Reshaping a nanobody against Csm2

The target is the CRISPR type III A-associated protein Csm2 from Candidatus Levybacteria, or possibly one domain of it: MTKQKLTKAQEIGLLFEELQSFEDTDFLYISPDIKELRNKVFYVHTRLETSIDSEITRYLREPYKTFKGNKEKRQEMARRTYDLLEGMSYSKKVNFIEEKKLLDMALIQKLKKLNTIRNYFSHPRTFMDKLNEYRDDNKFIEILRFLINVYSEFNKLAGERLKEFDEEDKINSD

The starting binder is this nanobody: QVQLQESGGGLVQPGGSLRLSCAASGTTFEYSIMGWYRQAPGKERELVASISAFGNTKYAESVEGRFTISRDNVKNTLYLQMNSLKPEDTAMYYCRDRYSDSWGQGTQVTVSS

Backbone model:
Amino acid sequence: MTKQKLTKAQEIGLLFEELQSFEDTDFLYISPDIKELRNKVFYVHTRLETSIDSEITRYLREPYKTFKGNKEKRQEMARRTYDLLEGMSYSKKVNFIEEKKLLDMALIQKLKKLNTIRNYFSHPRTFMDKLNEYRDDNKFIEILRFLINVYSEFNKLAGERLKEFDEEDKINSD
Amino acid sequence: QVQLQESGGGLVQPGGSLRLSCAASGTTFEYSIMGWYRQAPGKERELVASISAFGNTKYAESVEGRFTISRDNVKNTLYLQMNSLKPEDTAMYYCRDRYSDSWGQGTQVTVSS
């Protein structure tokens, strides 16, 4: 072996290979397609949680108009919002959205369905129970179409929020 | 508290490029709508570009196709890539966190031959 030590990038690559070898020999084989589906479910869930956090933050800053010209109070509200959201689960955030009626019920039901699907992939017992179902091409397609749909809905909502702030900015210049 | 610090401004020739950065601390940065504004001497401050927490972007007509706003929620940093710069882009550029109504102190961009 050479005298030269591995770079950090080389070491990281070898560590990933070692972890992969455990999966390759795992008694419970998971196909690459199902692994990729799981990755997409987690990705969309994370992205929608960011959108939920933004909607709750938008709601909690509504008193901002009454704090116009009071920089310290606006800063305190932003800090308290951050602390609140860091302590809440996805489910608690969706319950908050529903309780405060911040989104229509159709979107809320999609957020709940997404969380149910995500939980199937997160728990070993439920995931193993679902492996055969996910090998069904029709079910696989159904989940992918749902992920695309819910992502598109929240992408559209985010665009609407940008327009809203543009209009506020023109009226409420500081 | 919420603090925003811009950097990356400077003097550049027409047609050149600059990349502005805005480092945020003590903030709801990852949940907020962020924006870049600019103000030339004797003019009103104007919105240049905005980006939602979800990543949707919007640009002023005068900069669309030339400027790109982006965000890195891991580093809590907002960026503005400015290409094909024109003398009309000369201004003080400000970063803003819309939800905390926080502003940076600005970074000067001067486009001159």
């Amino acid at each position: 072996m050479t005298k030269q030590k591995l770079t950090k990038a080389q070491e990281i690559g070898l560590l990933f290979e070692e972890l992969q070898s455990f999966e390759d020999t795992d008694f419970l084989y998971i196909s690459p397609d199902i692994k990729e589906l799981r990755n997409k479910v987690f990705y969309v869930h994370t992205r929608l949680e960011t959108s939920i956090d933004s909607e709750i933050t938008r709601y909690l800053r509504e008193p901002y108009k009454t704090f116009k010209g009071n920089k310290e109070k606006r800063q305190e509200m932003a800090r308290r919002t951050y602390d609140l959201l860091e302590g809440m689960s996805y489910s608690k955030k969706v319950n908050f959205i529903e309780e405060k009626k911040l989104l229509d019920m159709a979107l809320i039901q999609k957020l709940k369905k997404l969380n149910t699907i995500r939980n199937y992939f997160s728990h070993p017992r439920t995931f193993m129970d679902k492996l055969n179902e996910y090998r069904d091409d029709n079910k696989f397609i159904e989940i992918l179409r749902f992920l695309i749909n819910v992502y598109s809905e929240f992408n559209k909502l985010a665009g609407e929020r940008l327009k809203e702030f543009d209009e506020e900015d023109k009226i409420n210049s500081d | 508290q919420v603090q925003l610090q811009e950097s990356g401004g400077g003097l550049v020739q027409p047609g050149g490029s600059l990349r502005l950065s805005c480092a945020a601390s003590g903030t709801t940065f990852e949940y907020s709508i962020m924006g870049w504004y600019r103000q030339a001497p004797g003019k009103e401050r104007e919105l240049v570009a905005s980006i939602s927490a979800f990543g949707n972007t919007k640009y002023a007509e005068s900069v669309e196709g030339r400027f790109t706003i982006s965000r890195d929620n891991v580093k809590n940093t907002l960026y503005l890539q400015m290409n094909s710069l024109k003398p009309e882009d000369t201004a003080m550029y400000y970063c803003r966190d819309r939800y905390s109504d926080s502003w940076g102190q600005g970074t000067q961009v001067t486009v001159s031959s």

The site is mostly helical. On the target, CDR1 lies near Asp53 and Tyr82, CDR2 near Arg47, Asn155 and Leu162, and CDR3 near Arg61, Arg74 and Phe165. Residues are numbered sequentially along each chain, without an antibody numbering scheme. All structures and outcomes here are a model's predictions, plausible but never checked by experiment. Each variant is built on and compared with the template, the best design so far.

The first variant puts tryptophan in place of Asn56 in CDR2, and it ranks worse. The asparagine hydrogen-bonds to the side chain and backbone of the target's Asn155 and rests against its Ala158. The variant has no reliable pose, but a bulky indole probably cannot reproduce those close polar contacts.

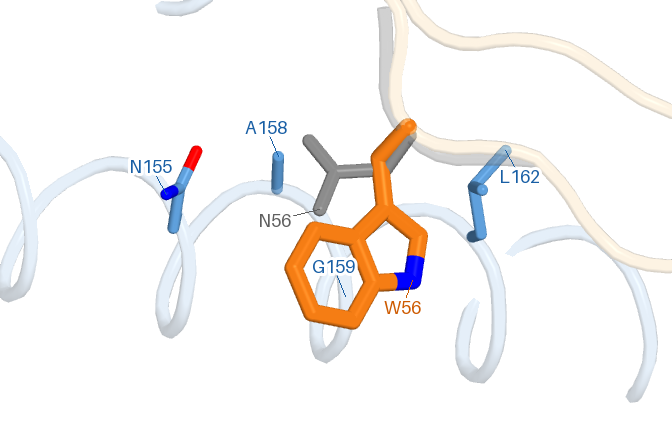
Tryptophan in place of Asn56 near the target's Asn155 and Ala158, with the old side chain gray, the new one orange and target residues blue. Throughout, dashed lines are the polar contacts of just the one model drawn; only those that persist from model to model count as bonds in the text.

With glycine in place of Asp101 in CDR3, predicted affinity falls. The aspartate forms a salt bridge with the target's Arg74, though it also sits near the like-charged Asp174. The model cannot place this variant with confidence, and losing the bridge is one plausible cause.

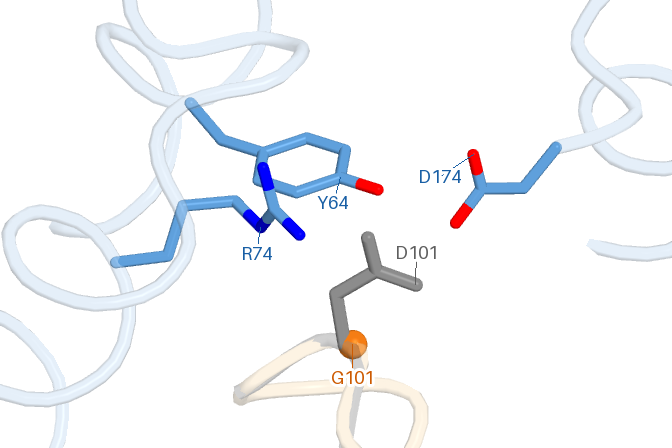
Glycine in place of Asp101, overlaid near the target's Arg74 and Asp174.

Next come isoleucine in place of Thr28 and leucine in place of Phe54, a pair that ranks worse. In CDR1, the threonine touches the target's Ala78 and Tyr82. In CDR2, the phenylalanine lies against a patch that includes the target's Arg47, Leu48, Tyr151 and Phe154. No dependable pose emerges, and neither edit can be blamed individually.

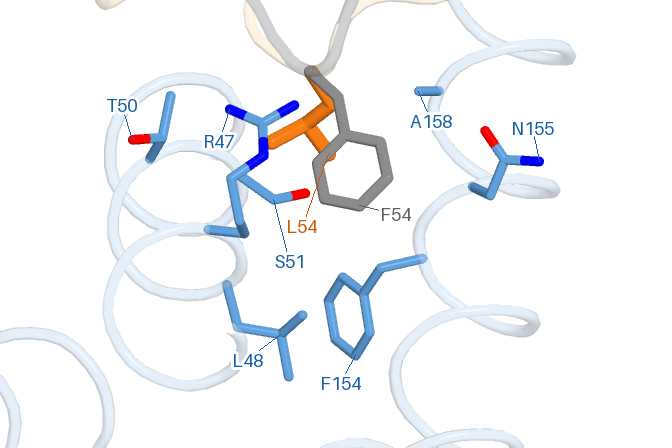
Leucine in place of Phe54, overlaid near the target's Arg47, Leu48 and Phe154.

Arginine in place of Tyr99 lowers predicted affinity. This CDR3 tyrosine hydrogen-bonds to the target's Ser54 and packs against its Thr57, Arg58, Arg61 and Phe165. The variant's pose is uncertain, but trading a flat ring for a positive charge beside two target arginines seems a poor match.

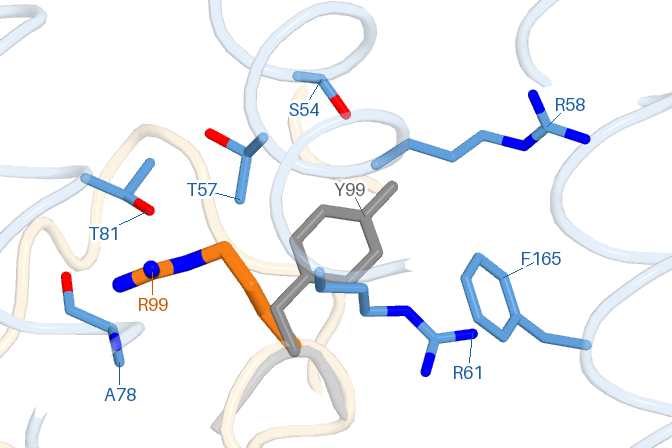
Arginine in place of Tyr99, overlaid near the target's Ser54, Arg58 and Arg61.

A variant with arginine in place of Thr28 ranks better. The new side chain gives up the target's Ala78, keeps its Tyr82 and reaches its Asp53 to form a salt bridge, despite the like-charged Lys93 nearby. Length and charge may both help. Elsewhere, backbone hydrogen bonds to the target's Arg47 and Arg61 appear, while the binder's Tyr31 loses its bond to the target's Glu86. Arg28 joins the template.

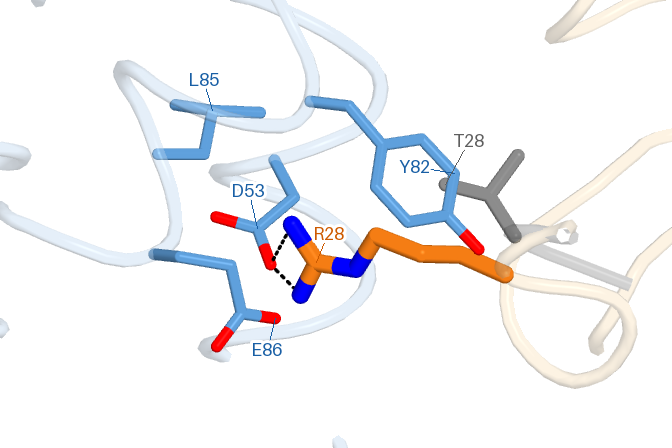
Arginine in place of Thr28, superimposed near the target's Asp53 and Tyr82.

Predicted affinity falls with alanine in place of Ser52 in CDR2. The serine only grazes the target's Ala158 and Leu162, whereas alanine packs against that leucine. Meanwhile the binder's Ile33 loses the same leucine, and its Tyr31 trades a backbone bond to the target's Ser54 for a bond to Glu86. These mixed changes offer no clear explanation.

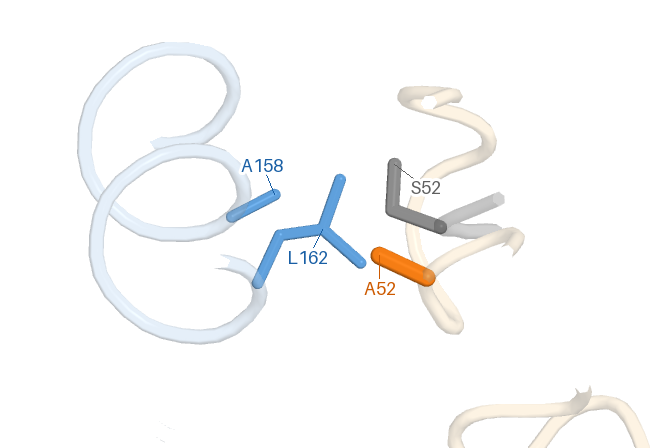
Alanine in place of Ser52, beside the target's Ala158 and Leu162.

The next variant combines tryptophan in place of Ser100 with glycine in place of Asp101, and predicted affinity rises. The serine hardly reaches the target. Tryptophan settles against the target's Thr57, Arg61, Met77, Ala78 and Thr81, and its backbone hydrogen-bonds to Arg74, while glycine gives up the salt bridge to that arginine. Since the glycine ranked worse alone on an earlier template, the indole's broad packing is the likelier source of the gain. Both edits are carried forward.

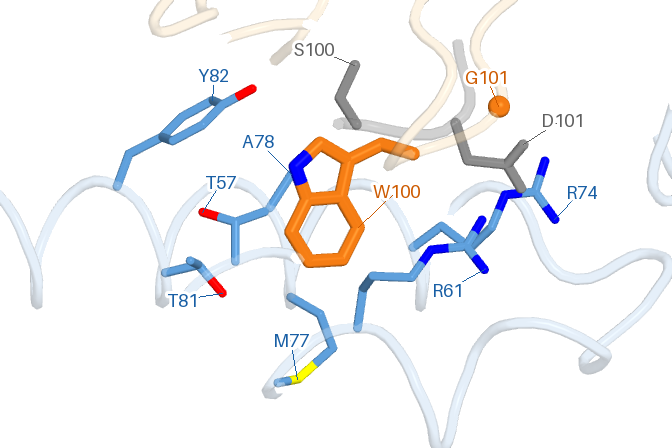
Tryptophan in place of Ser100 and glycine in place of Asp101, superimposed near the target's Arg61, Arg74 and Met77.

With threonine in place of Trp100, the design ranks far worse. The model finds no convincing pose. A short, branched side chain presumably cannot span the target surface from Thr57 to Met77, which supports the idea that the indole itself matters.

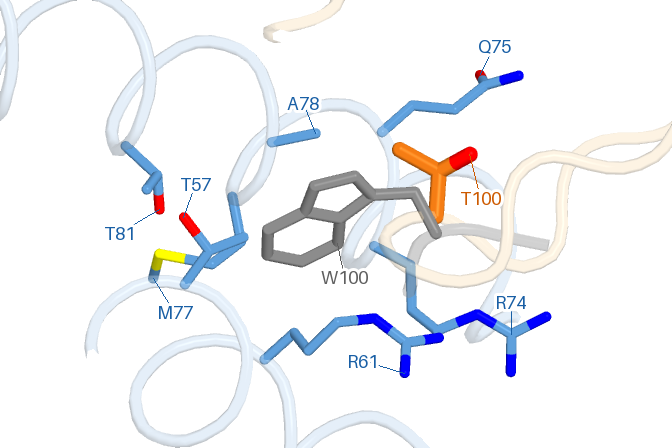
Threonine in place of Trp100, near the target's Thr57, Met77 and Thr81.

Tyrosine in place of Arg28, together with valine in place of Arg96, ranks worse. In the current template, Arg28 packs on the target's Tyr82 without its earlier salt bridge, and the new tyrosine touches both Tyr82 and Ala78. Arg96 in CDR3 only brushes the target's Asp169, and valine makes no lasting contact. Each edit removes a positive charge near an acidic part of the target, which may matter, but their effects cannot be separated.

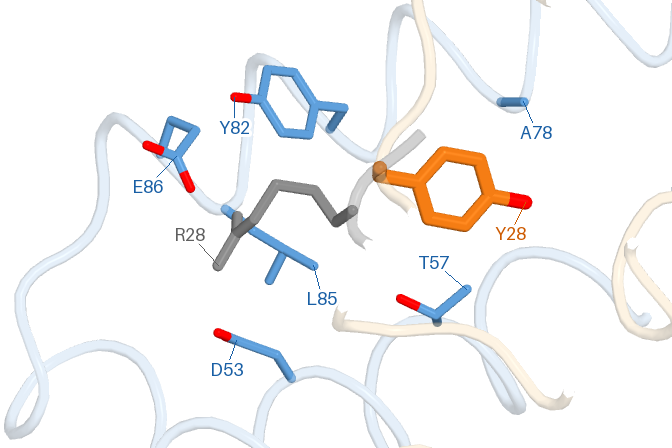
Tyrosine in place of Arg28, near the target's Asp53, Ala78 and Tyr82.

Histidine in place of Arg28 also brings predicted affinity down. It touches the target's Ala78 instead of Tyr82, and the binder's neighboring Thr27 loses a hydrogen bond to that tyrosine. A shorter, mostly neutral ring appears to be a poor stand-in for arginine's long, charged chain.

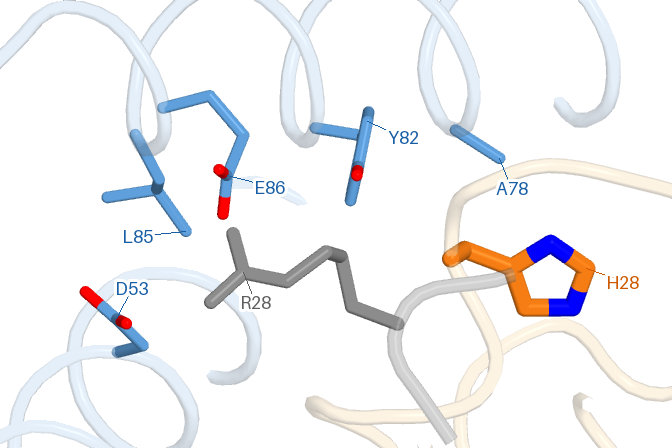
Histidine in place of Arg28, near the target's Ala78 and Tyr82.

A variant carrying alanine in place of Ser52 and arginine in place of Thr57, both in CDR2, ranks better. The serine now touches the target's Ala158, and alanine adds Leu162. The binder's residue 57 only skims that leucine, before and after. Elsewhere, the binder's Tyr31 regains its bond to the target's Glu86, and its Phe54 regains the target's Arg47 and Leu48. The alanine ranked worse alone, but on a different template, so credit remains uncertain. Both edits enter the template.

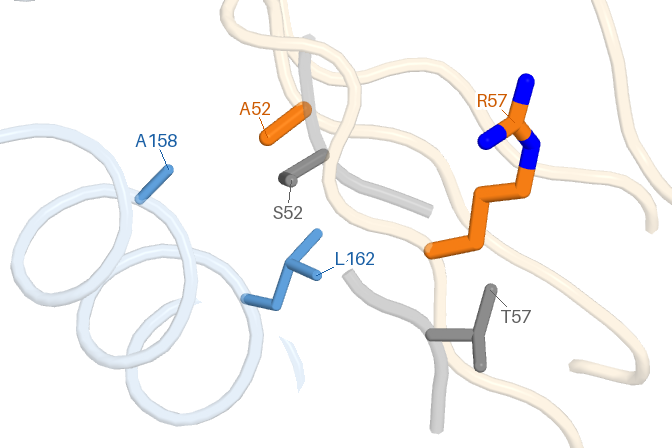
Alanine in place of Ser52 and arginine in place of Thr57, near the target's Ala158 and Leu162.

Predicted affinity falls sharply with aspartate in place of Tyr99 and tyrosine in place of Trp100. The aspartate makes a salt bridge to the target's Arg61 and a hydrogen bond to its Tyr82, but loses Ser54, Arg58 and Phe165. The new tyrosine touches only the target's Ala78 and Tyr82, and the binder's Arg98 loses its bridge to the target's Asp166. The new polar contacts apparently cannot make up for the packing of the original two rings.

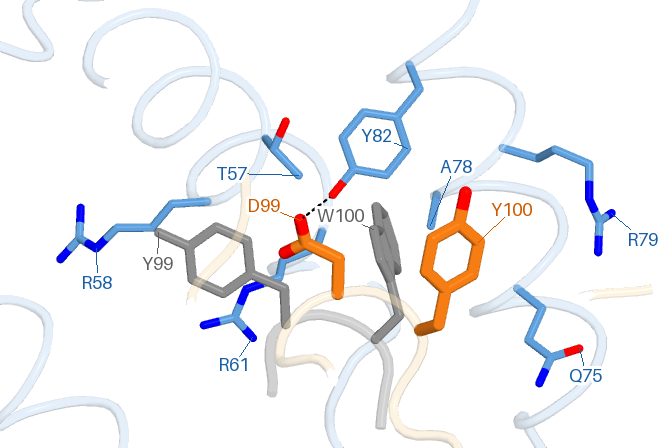
Aspartate in place of Tyr99 and tyrosine in place of Trp100, near the target's Arg61, Ala78 and Tyr82.

Two CDR1 edits, aspartate in place of Glu30 and alanine in place of Ile33, together rank worse. Both acids touch the target's Thr50. Isoleucine, however, covers the target's Arg161, Leu162 and Phe165, while alanine reaches only the phenylalanine. The binder's Tyr31 also loses the target's Tyr82 and Glu86. Reduced hydrophobic packing is a reasonable suspect, though neither edit is tested alone.

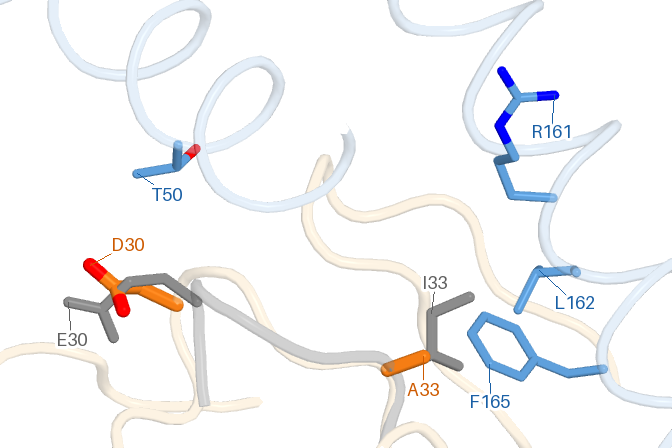
Aspartate in place of Glu30 and alanine in place of Ile33, near the target's Thr50, Leu162 and Phe165.

Isoleucine in place of Arg57 lowers predicted affinity. The arginine makes only glancing contact with the target's Leu162, and isoleucine has no steady contact at all. So small a difference at the interface does not explain the outcome.

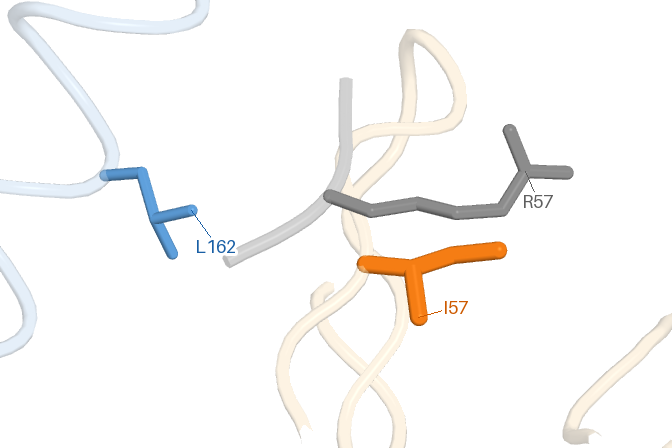
Isoleucine in place of Arg57, near the target's Leu162.

With glutamate in place of Phe54, predicted affinity rises. The ring's packing against the target's Leu48, Tyr151 and Phe154 disappears, yet the backbone bond to its Arg47 survives. Glutamate hydrogen-bonds to the target's Ser51 and touches its Ala158, and the binder's Lys58 gains contact with the target's Leu162. A polar group may suit this spot beside serine and arginine, although no salt bridge appears. Glu54 is kept.

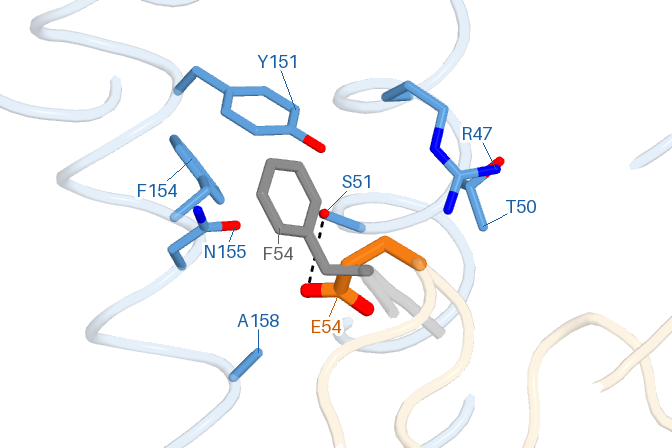
Glutamate in place of Phe54, near the target's Arg47, Ser51 and Ala158.

Arginine in place of Tyr31 in CDR1 ranks worse. The tyrosine packs on the target's Asp53, Tyr82 and Leu85 and hydrogen-bonds to its Glu86 and, through the backbone, its Ser54. Arginine keeps the packing partners and forms salt bridges with both acids, but loses the Ser54 bond and approaches the target's positive Lys93. The ring may simply fit this partly hydrophobic surface better.

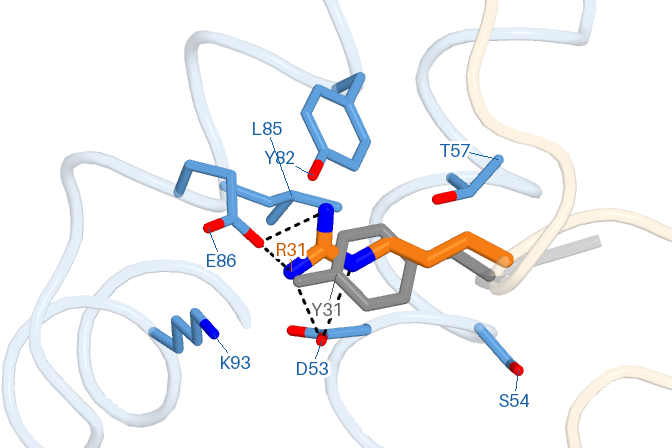
Arginine in place of Tyr31, near the target's Asp53, Glu86 and Lys93.

The best design overall carries Arg28, Ala52, Glu54, Arg57, Trp100 and Gly101. It ranks far better than the start, and its interface is predicted with confidence.

Its sequence is: QVQLQESGGGLVQPGGSLRLSCAASGTRFEYSIMGWYRQAPGKERELVASIAAEGNRKYAESVEGRFTISRDNVKNTLYLQMNSLKPEDTAMYYCRDRYWGSWGQGTQVTVSS

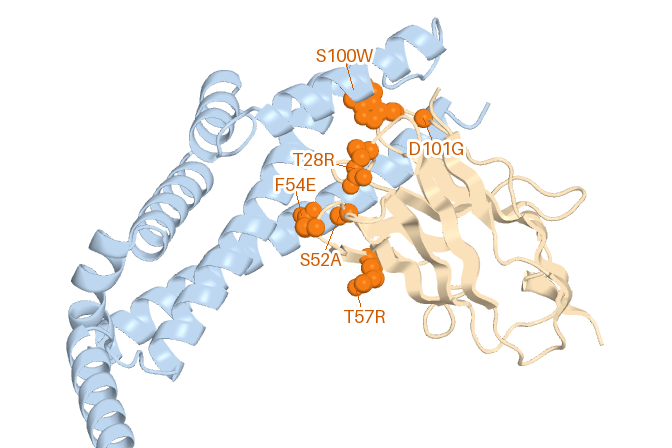
The final complex, with the target pale blue, the binder pale orange and the side chains that differ from the start as orange spheres.

Against this target, the predictions favor large aromatic side chains in CDR3: tyrosine at binder position 99, between the target's Ser54, Arg61 and Phe165, and tryptophan at 100, reaching its Met77, Ala78 and Thr81. In CDR1 they favor arginine at 28 and tyrosine at 31, both against the target's Tyr82, and probably a sizable hydrophobe at 33, over its Leu162 and Phe165.

In CDR2 the model prefers polar partners, with glutamate at 54 for the target's Ser51 and asparagine at 56 for its Asn155. It also prefers arginine to isoleucine at 57, for unclear reasons. The binder's Lys58, Arg96 and Arg98 complement the target's Asp166 and Asp169, though none is tested alone. Ala52 and Gly101 rank better only alongside another edit.

The predictions argue against shrinking Trp100, adding bulk at 56, or replacing Tyr31 or Tyr99 with a charged residue. Even where such a swap creates a salt bridge, the design that keeps the ring ranks better.